The target is a bacterial endo-arabinase.

Target sequence: MKLTVFTVIGLLIALTGYSQSIPDTTAIKQLLEKESTTFRNGDVKGHAECWKIQPYSRIVISTTDGKIIEVPPAIMINPPASMMGGGGTFTNSNYKISVMGNSAWLSHEEESVSKEGKKTYSIEFKMLEKINGDWKIVGMSIHAFNKQ

Starting minibinder sequence: MDFKEVFDLLEEKVKAAAKKAGDNGDKEEIKKEALEELKKDSDVPENIADFLAALHERGNLPDFGLKN

Predicted starting complex, target first:
């Protein structure tokens, strides 16, 4: 009787671990890479798939000169077609991620390099929800800074 | 004005600034001038104009067909 109880508990743990195809933190990082890549290569549909606009969604940008900009969230899913596709590259780094069930909070840094070679920097905070098995961005704030 | 209307207006301002700058105008300076002209229009929401300016600062504003 005692040995059977340990076997059942061990099996349940193994099954729950086996049901995940990739870890949530890996899936979230891949989502952020997709969102930044699709923005730069003009893939409007792929970019929109990274987002779920909720009633509480907000997008805020803080500029290097201290201006606070609230961006209408709908542009993430329904932008003017030519708004995307500006090119360049990016590097995401210094992730701090907290996952609790189907919700996640993160911050990371971004170095963005325009196609002309201009470097810009930000610390970014993102709120995410897992919806029908897929992680989505539901809000973010971007805090631009100058590298000393 | 909504975002699409402001974006279409920015494209018009870019074309006007490009014409003013002449045959060797710098595209990043042309876009900057267009953004300044956009902000003069009282029908343009400040947050939308500022977002487009932030995109330009990051090098993410499209070229609108400009060559340089």
């Amino acid at each position: 009787m005692k040995l059977t109880v340990f076997t059942v508990i061990g099996l349940l743990i193994a099954l729950t671990g086996y049901s995940q195809s990739i870890p949530d933190t890996t899936a979230i990082k891949q989502l952020l890479e997709k969102e930044s890549t699709t923005f730069r290569n003009g893939d409007v549909k792929g970019h929109a798939e990274c987002w779920k606009i909720q009633p509480y969604s907000r997008i805020v940008i803080s500029t290097t000169d201290g201006k606070i900009i609230e961006v209408p969230p709908a542009i993430m899913i329904n932008p003017p077609a030519s708004m995307m596709g500006g090119g360049g590259t990016f590097t995401n780094s210094n992730y701090k991620i907290s996952v609790m069930g189907n919700s996640a909070w993160l911050s990371h840094e971004e170095e963005s390099v325009s196609k002309e070679g201009k470097k810009t920097y930000s610390i970014e905070f993102k709120m995410l929800e897992k919806i029908n098995g897929d992680w989505k961005i539901v809000g973010m704030s971007i805090h631009a800074f100058n590298k000393q | 004005m909504d975002f699409k209307e402001v974006f279409d207006l920015l494209e018009e301002k870019v074309k006007a600034a490009a014409k003013k700058a002449g045959d060797n105008g710098d595209k990043e300076e042309i876009k900057k001038e267009a953004l300044e002209e956009l902000k003069k229009d009282s029908d343009v929401p400040e947050n939308i104009a500022d977002f487009l300016a932030a995109l330009h600062e990051r090098g993410n504003l499209p070229d609108f067909g400009l060559k340089n």

All structures and binding effects described here are predicted by computation, and none is measured.

What happens when the binder's asparagine 47 changes to tyrosine? In helix 3, Asn47 hydrogen bonds to the backbone of the target's Glu70.

Result: The predicted effect is negative, and the starting design remains the current lead. Tyr47 rests against target Pro72, which probably does not make up for the lost hydrogen bond.

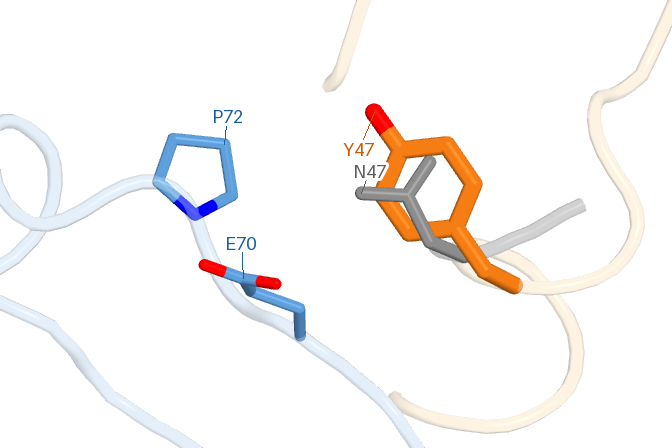
Asparagine 47 to tyrosine, with the old side chain in gray, the new one in orange, and target Glu70 and Pro72 in blue. Dashes in these pictures mark polar contacts in a single prediction; the discussion ignores those that don't recur across predictions.

How does arginine 58 to methionine fare? This helix 3 arginine forms a salt bridge with target Glu110, but also sits near the like-charged target Arg40.

Result: The substitution is predicted to be damaging. Met58 only grazes target Ser112, Ser114 and Thr120. The salt bridge seems to be worth more than relief from the repulsion.

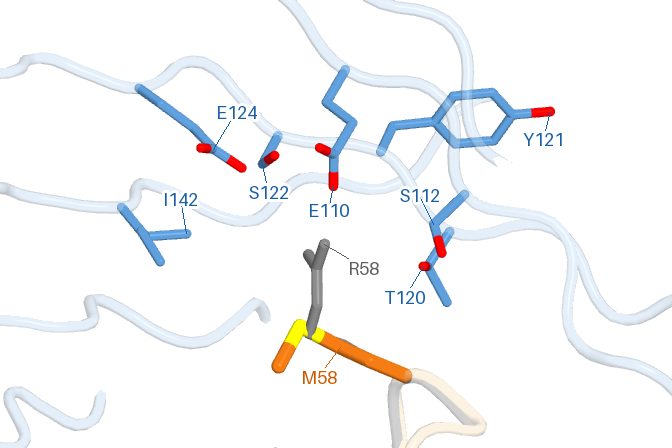
Arginine 58 to methionine, with target residues including Glu110, Ser112, Thr120 and Glu124.

What about phenylalanine 3 to isoleucine, in helix 1? The binder's ring lies against target Ile75, Pro80 and Met83.

Result: The predicted effect is positive, and this candidate becomes the current lead. Ile3 keeps Ile75 and Pro80, while binder Phe51 picks up Met83. A more compact hydrophobic side chain may let the neighboring helix settle better onto this patch.

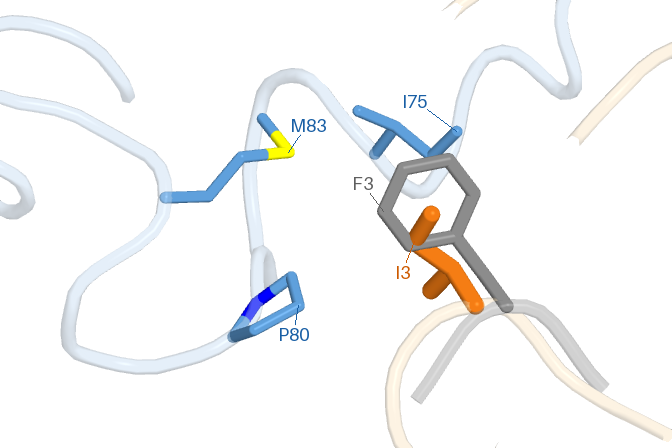
Phenylalanine 3 to isoleucine, beside target Ile75, Pro80 and Met83.

With Ile3 in place, what does glutamate 28 to leucine do? In helix 2, Glu28 lies near another negative charge, the target's Glu116.

Result: This is predicted to be severely damaging. The candidate cannot be placed reliably on the target, so there are no trustworthy contacts to explain why removing an apparent repulsion costs so much.

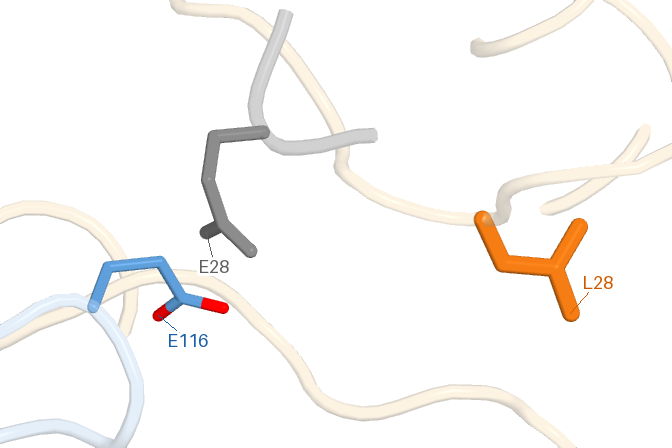
Glutamate 28 to leucine, overlaid on the earlier design's pose near target Glu116.

Does glutamate 46 to aspartate make a difference? This helix 3 residue has no consistent contact with the target.

Result: The predicted effect is neutral, and the current lead is kept. Asp46 also lacks a steady partner, though binder Glu28 now touches target Glu116. Keeping the same charge outside the contact surface probably changes little.

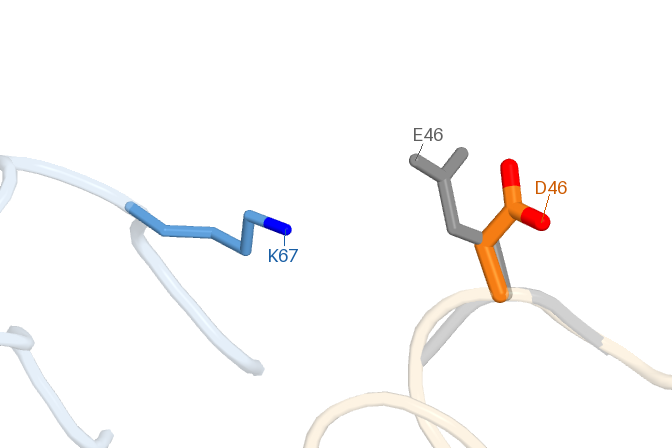
Glutamate 46 to aspartate, shown with target Lys67.

What comes of changing isoleucine 3 to valine? The binder's Ile3 sits against target Ile75 and Pro80.

Result: The effect is predicted to be negative. Val3 reaches the same residues, but with one carbon fewer it probably fills the space less well. Isoleucine appears to offer a useful size between valine and phenylalanine.

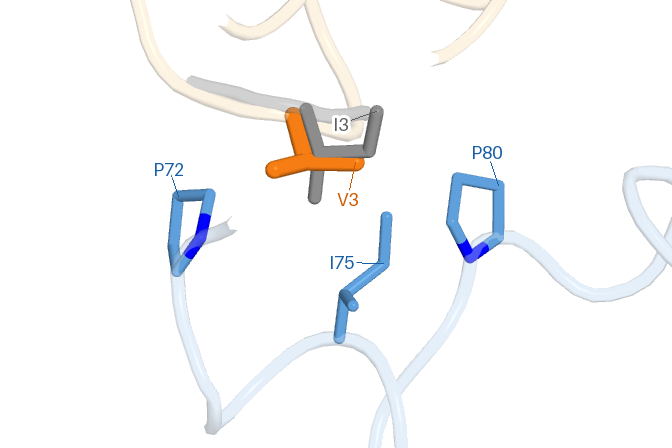
Isoleucine 3 to valine, with target Pro72, Ile75 and Pro80.

How does the binder respond to aspartate 50 to phenylalanine? From helix 3, Asp50 leans on target Lys67 and Ile69 and forms a salt bridge with that lysine.

Result: The predicted effect is strongly negative. Phe50 touches the same residues, but the salt bridge is gone. Binder Lys39 is no longer close to the like charge of Lys67, yet this apparently cannot offset leaving the target lysine without its acidic partner.

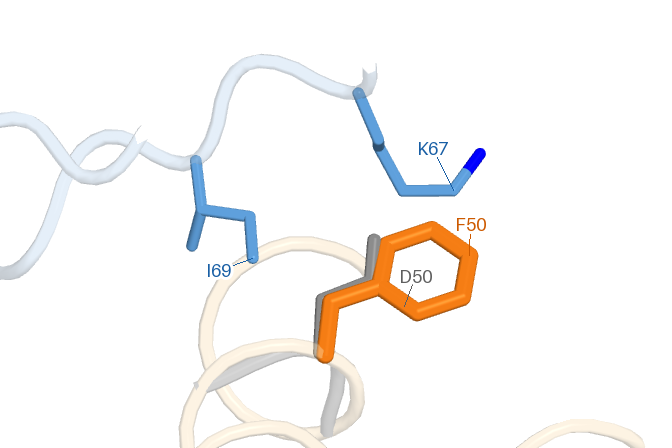
Aspartate 50 to phenylalanine, next to target Lys67 and Ile69.

What about proline 62 to leucine? In the binder's loop after helix 3, Pro62 contacts target Met83.

Result: This substitution is predicted to be damaging. Leu62 trades Met83 for target Ser82, Met84 and Gly85, while binder Phe64 meets Ser82 and binder Glu28 meets target Glu116. The Met83 contact, or proline's stiffening of the loop, may matter more than these additions.

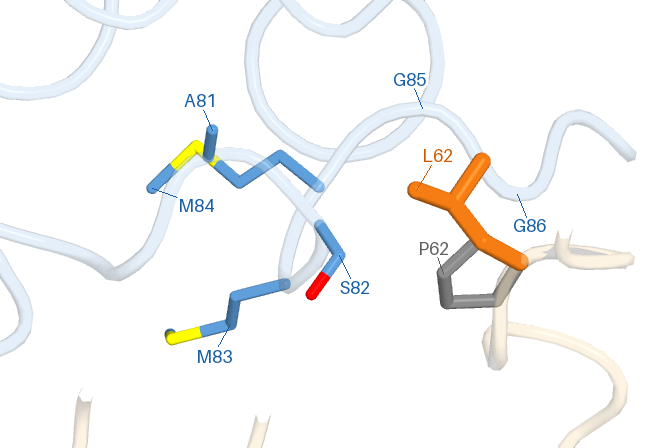
Proline 62 to leucine, along the target stretch from Ala81 to Gly86.

What follows from phenylalanine 51 to leucine? This helix 3 ring nestles among target Ile61, Val71, Ile75 and Met83.

Result: A negative effect is predicted. Leu51 retains only Val71, suggesting that it is too small to span this hydrophobic patch.

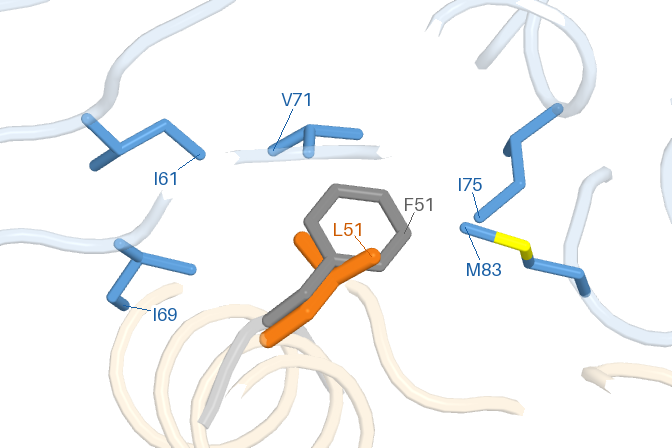
Phenylalanine 51 to leucine, among target Ile61, Ile69, Val71, Ile75 and Met83.

How does isoleucine 48 to valine play out? Also in helix 3, Ile48 rests on target Pro72.

Result: It is predicted to be highly damaging. Val48 hardly reaches Pro72, and binder Lys4 loses target Pro80, although binder Pro62 gains target Met84. These scattered changes suggest that Ile48 helps set how the whole binder sits.

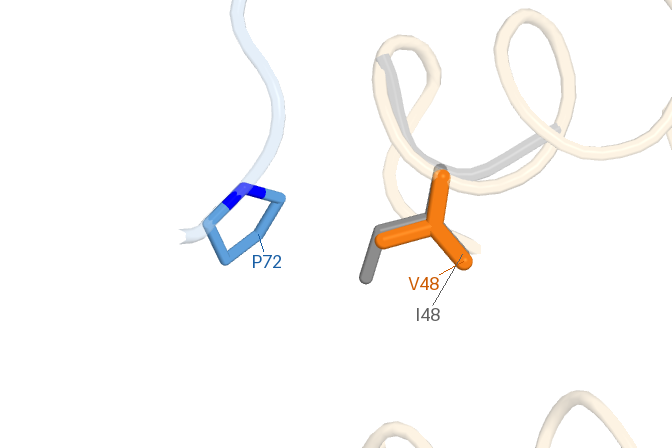
Isoleucine 48 to valine, beside target Pro72.

What does lysine 4 to tyrosine do? In helix 1, Lys4 lies along target Pro80.

Result: The predicted effect is negative. Tyr4 hydrogen bonds to both the backbone and side chain of target Asn78, and lies against Asn78, Pro79 and Pro80. These richer contacts do not explain the outcome.

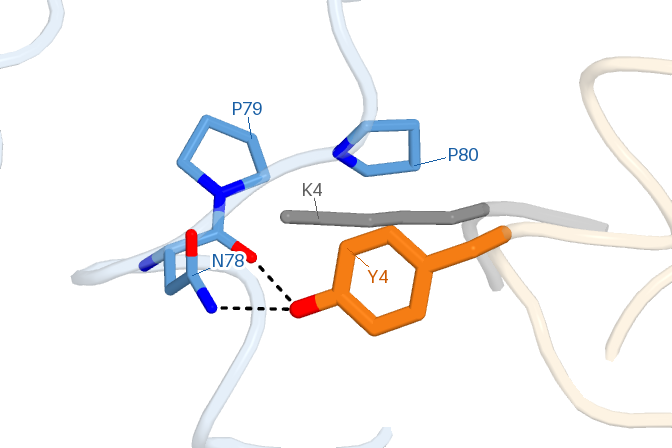
Lysine 4 to tyrosine, with target Asn78, Pro79 and Pro80.

And leucine 61 to phenylalanine? This binder loop residue only brushes target Gly86.

Result: The substitution is predicted to be very damaging. Phe61 makes the same faint contact, while binder Pro62 and Phe64 now meet target Ser82. The ring may rearrange a loop whose shape depends on leucine.

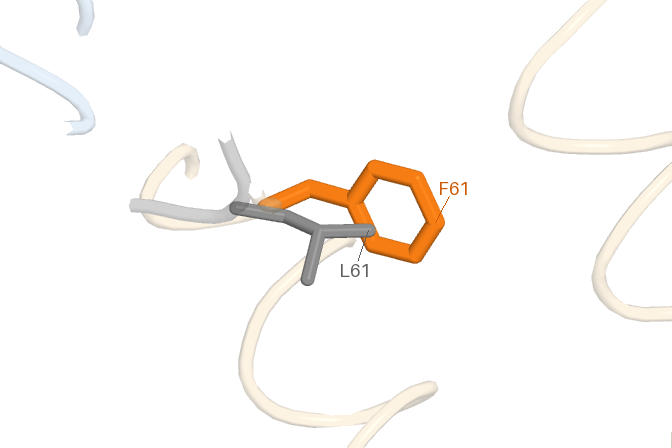
Leucine 61 to phenylalanine, with no target residue near enough to be drawn.

What is the effect of glutamate 11 to lysine? In helix 1, Glu11 has no lasting contact with the target.

Result: It is predicted to be advantageous, and Lys11 joins Ile3 in the current lead. The lysine just skims target Ala81, too little to explain the gain. The charge reversal might act through longer-range electrostatics or within the binder itself.

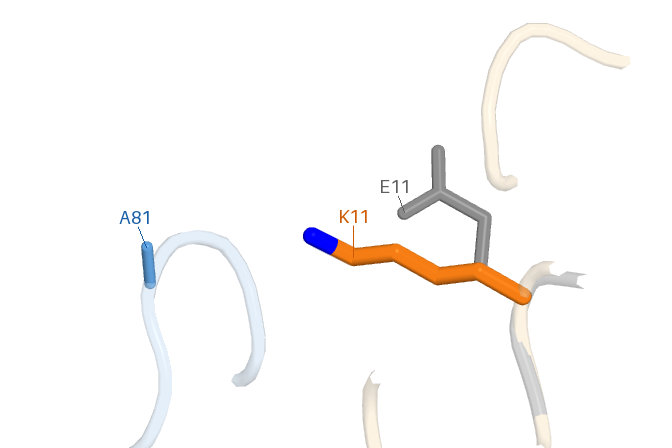
Glutamate 11 to lysine, near target Ala81.

How does asparagine 60 to leucine fare? From the binder's loop, Asn60 touches target Phe39.

Result: The predicted effect is positive, so Leu60 is carried forward too. It keeps Phe39 and adds target Arg40. A nonpolar side chain plausibly makes a better partner for the aromatic ring and the hydrocarbon part of the arginine.

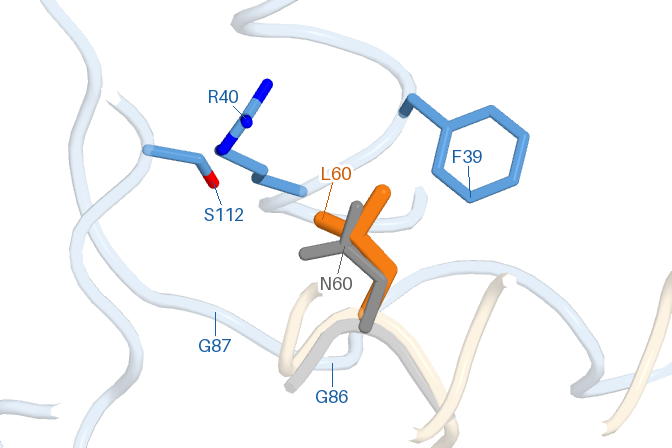
Asparagine 60 to leucine, with target Phe39, Arg40, Gly86, Gly87 and Ser112.

What happens with lysine 4 to phenylalanine? In the current lead, Lys4 hydrogen bonds to target Asn78 as well as touching Pro80.

Result: The substitution is predicted to be tolerated, with no clear gain, and is not kept. Phe4 lies across target Asn78, Pro79 and Pro80, and binder Leu52 reaches target Met83. As with tyrosine, covering more of this target loop seems to earn nothing.

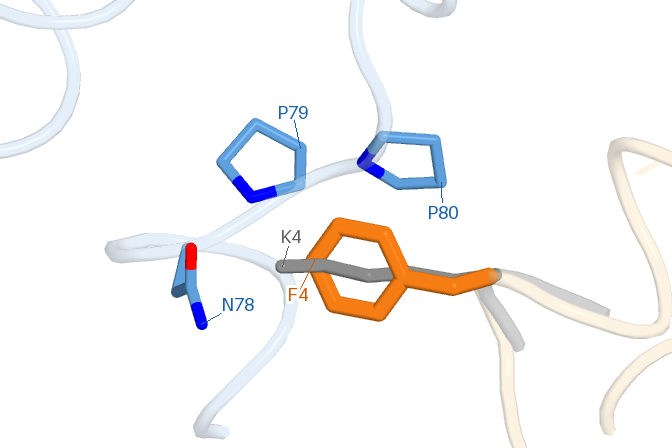
Lysine 4 to phenylalanine, alongside target Asn78, Pro79 and Pro80.

What about leucine 61 to arginine? The binder's Leu61 still has only a glancing contact with target Gly86.

Result: A strongly negative effect is predicted. Arg61 lightly touches target Met83 and Gly86, and binder Pro62 again gains target Ser82. Aromatic and charged replacements both fare badly, which supports a structural role for leucine in the loop.

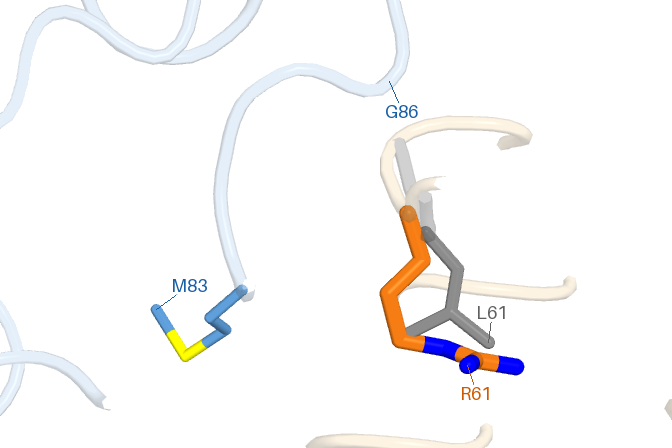
Leucine 61 to arginine, near target Met83 and Gly86.

How does phenylalanine 51 to methionine turn out? The binder's Phe51 still bridges target Ile61, Val71, Ile75 and Met83.

Result: This candidate's predicted effect is sharply negative. Met51 holds Val71 and Ile75 but loses the others. Binder Ile48 gains contact with target Pro72, while binder Lys4 loses its hydrogen bond to target Asn78. A flexible chain probably replaces the broad ring poorly, though the contacts do not show why it does worse than leucine did.

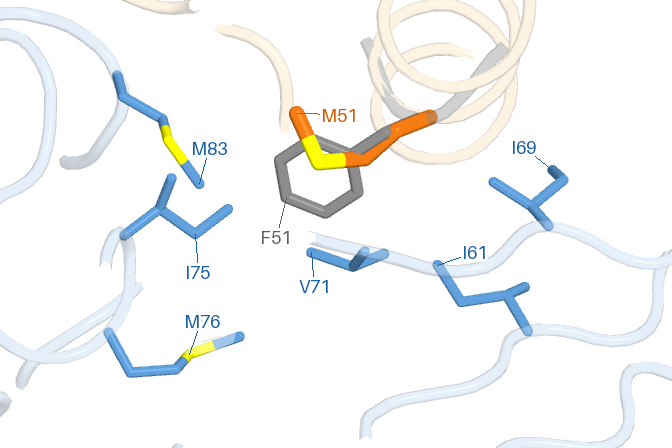
Phenylalanine 51 to methionine, with target residues including Ile61, Val71, Ile75 and Met83.

What does phenylalanine 51 to isoleucine do? This puts a branched side chain where the binder's ring meets that same hydrophobic patch.

Result: It is predicted to be damaging. Ile51 keeps only target Val71, and helix 3 appears to shift. Binder Ala54 meets target Ile61, binder Glu57 swaps its bonds to target Lys118 for a hydrogen bond to target Thr64, and binder Asn47 lets go of target Glu70. Again, the ring's reach seems hard to replace.

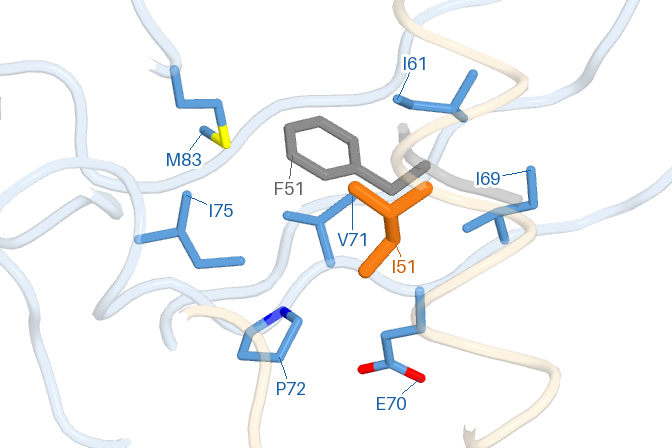
Phenylalanine 51 to isoleucine, with target residues including Ile61, Glu70, Val71, Ile75 and Met83.

What comes of lysine 4 to glutamate? This reverses the charge of the binder residue that contacts target Asn78 and Pro80.

Result: The change is predicted to be tolerated, leaving the current lead in place. Glu4 loses the hydrogen bond and only grazes Pro80, so the lysine's contacts probably contribute little.

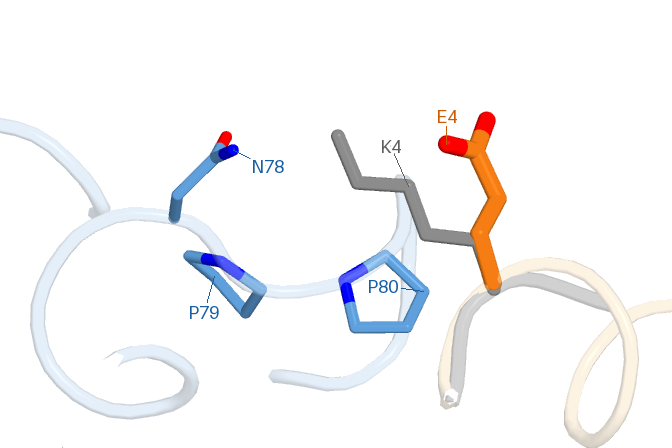
Lysine 4 to glutamate, beside target Asn78, Pro79 and Pro80.

The best design overall combines phenylalanine 3 to isoleucine, glutamate 11 to lysine and asparagine 60 to leucine. It is predicted to be far better than the starting design, and its interface is modelled with confidence.

Final sequence: MDIKEVFDLLKEKVKAAAKKAGDNGDKEEIKKEALEELKKDSDVPENIADFLAALHERGLLPDFGLKN

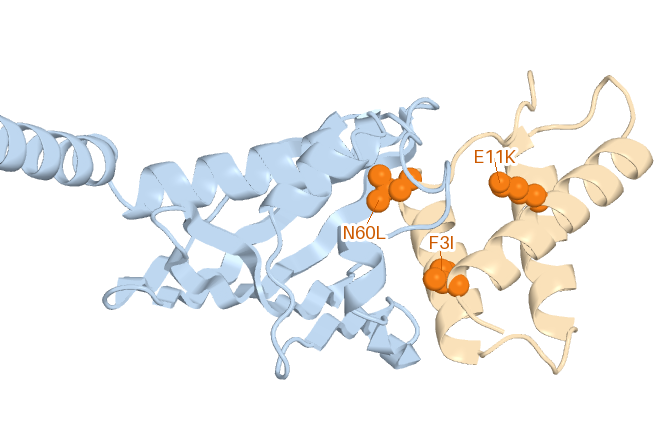
The final complex, with the target in pale blue, the binder in pale orange, and side chains that differ from the start as orange spheres.

So what does this target want from a binder? The predictions favor well-fitted hydrophobic side chains: phenylalanine at binder position 51 across target Ile61, Val71, Ile75 and Met83, isoleucine at 3 against target Ile75 and Pro80, and leucine at 60 against target Phe39 and Arg40. They also favor keeping the binder's Ile48, Leu61 and Pro62, possibly to hold its shape and seating.

Among polar residues, the predictions favor binder Asp50 opposite target Lys67, binder Arg58 paired with target Glu110 and, in the final model, Glu124, and binder Asn47 bonded to the backbone of target Glu70. Lysine at binder position 11 and glutamate at 28 are preferred for reasons the contacts leave unclear, while position 4 accepts lysine, phenylalanine or glutamate but does less well with tyrosine. The predictions argue against trading salt bridges or the backbone hydrogen bond for hydrophobic bulk, trimming Ile3 or Ile48 to valine, giving up the ring at 51, and assuming that a residue with little target contact is free to change.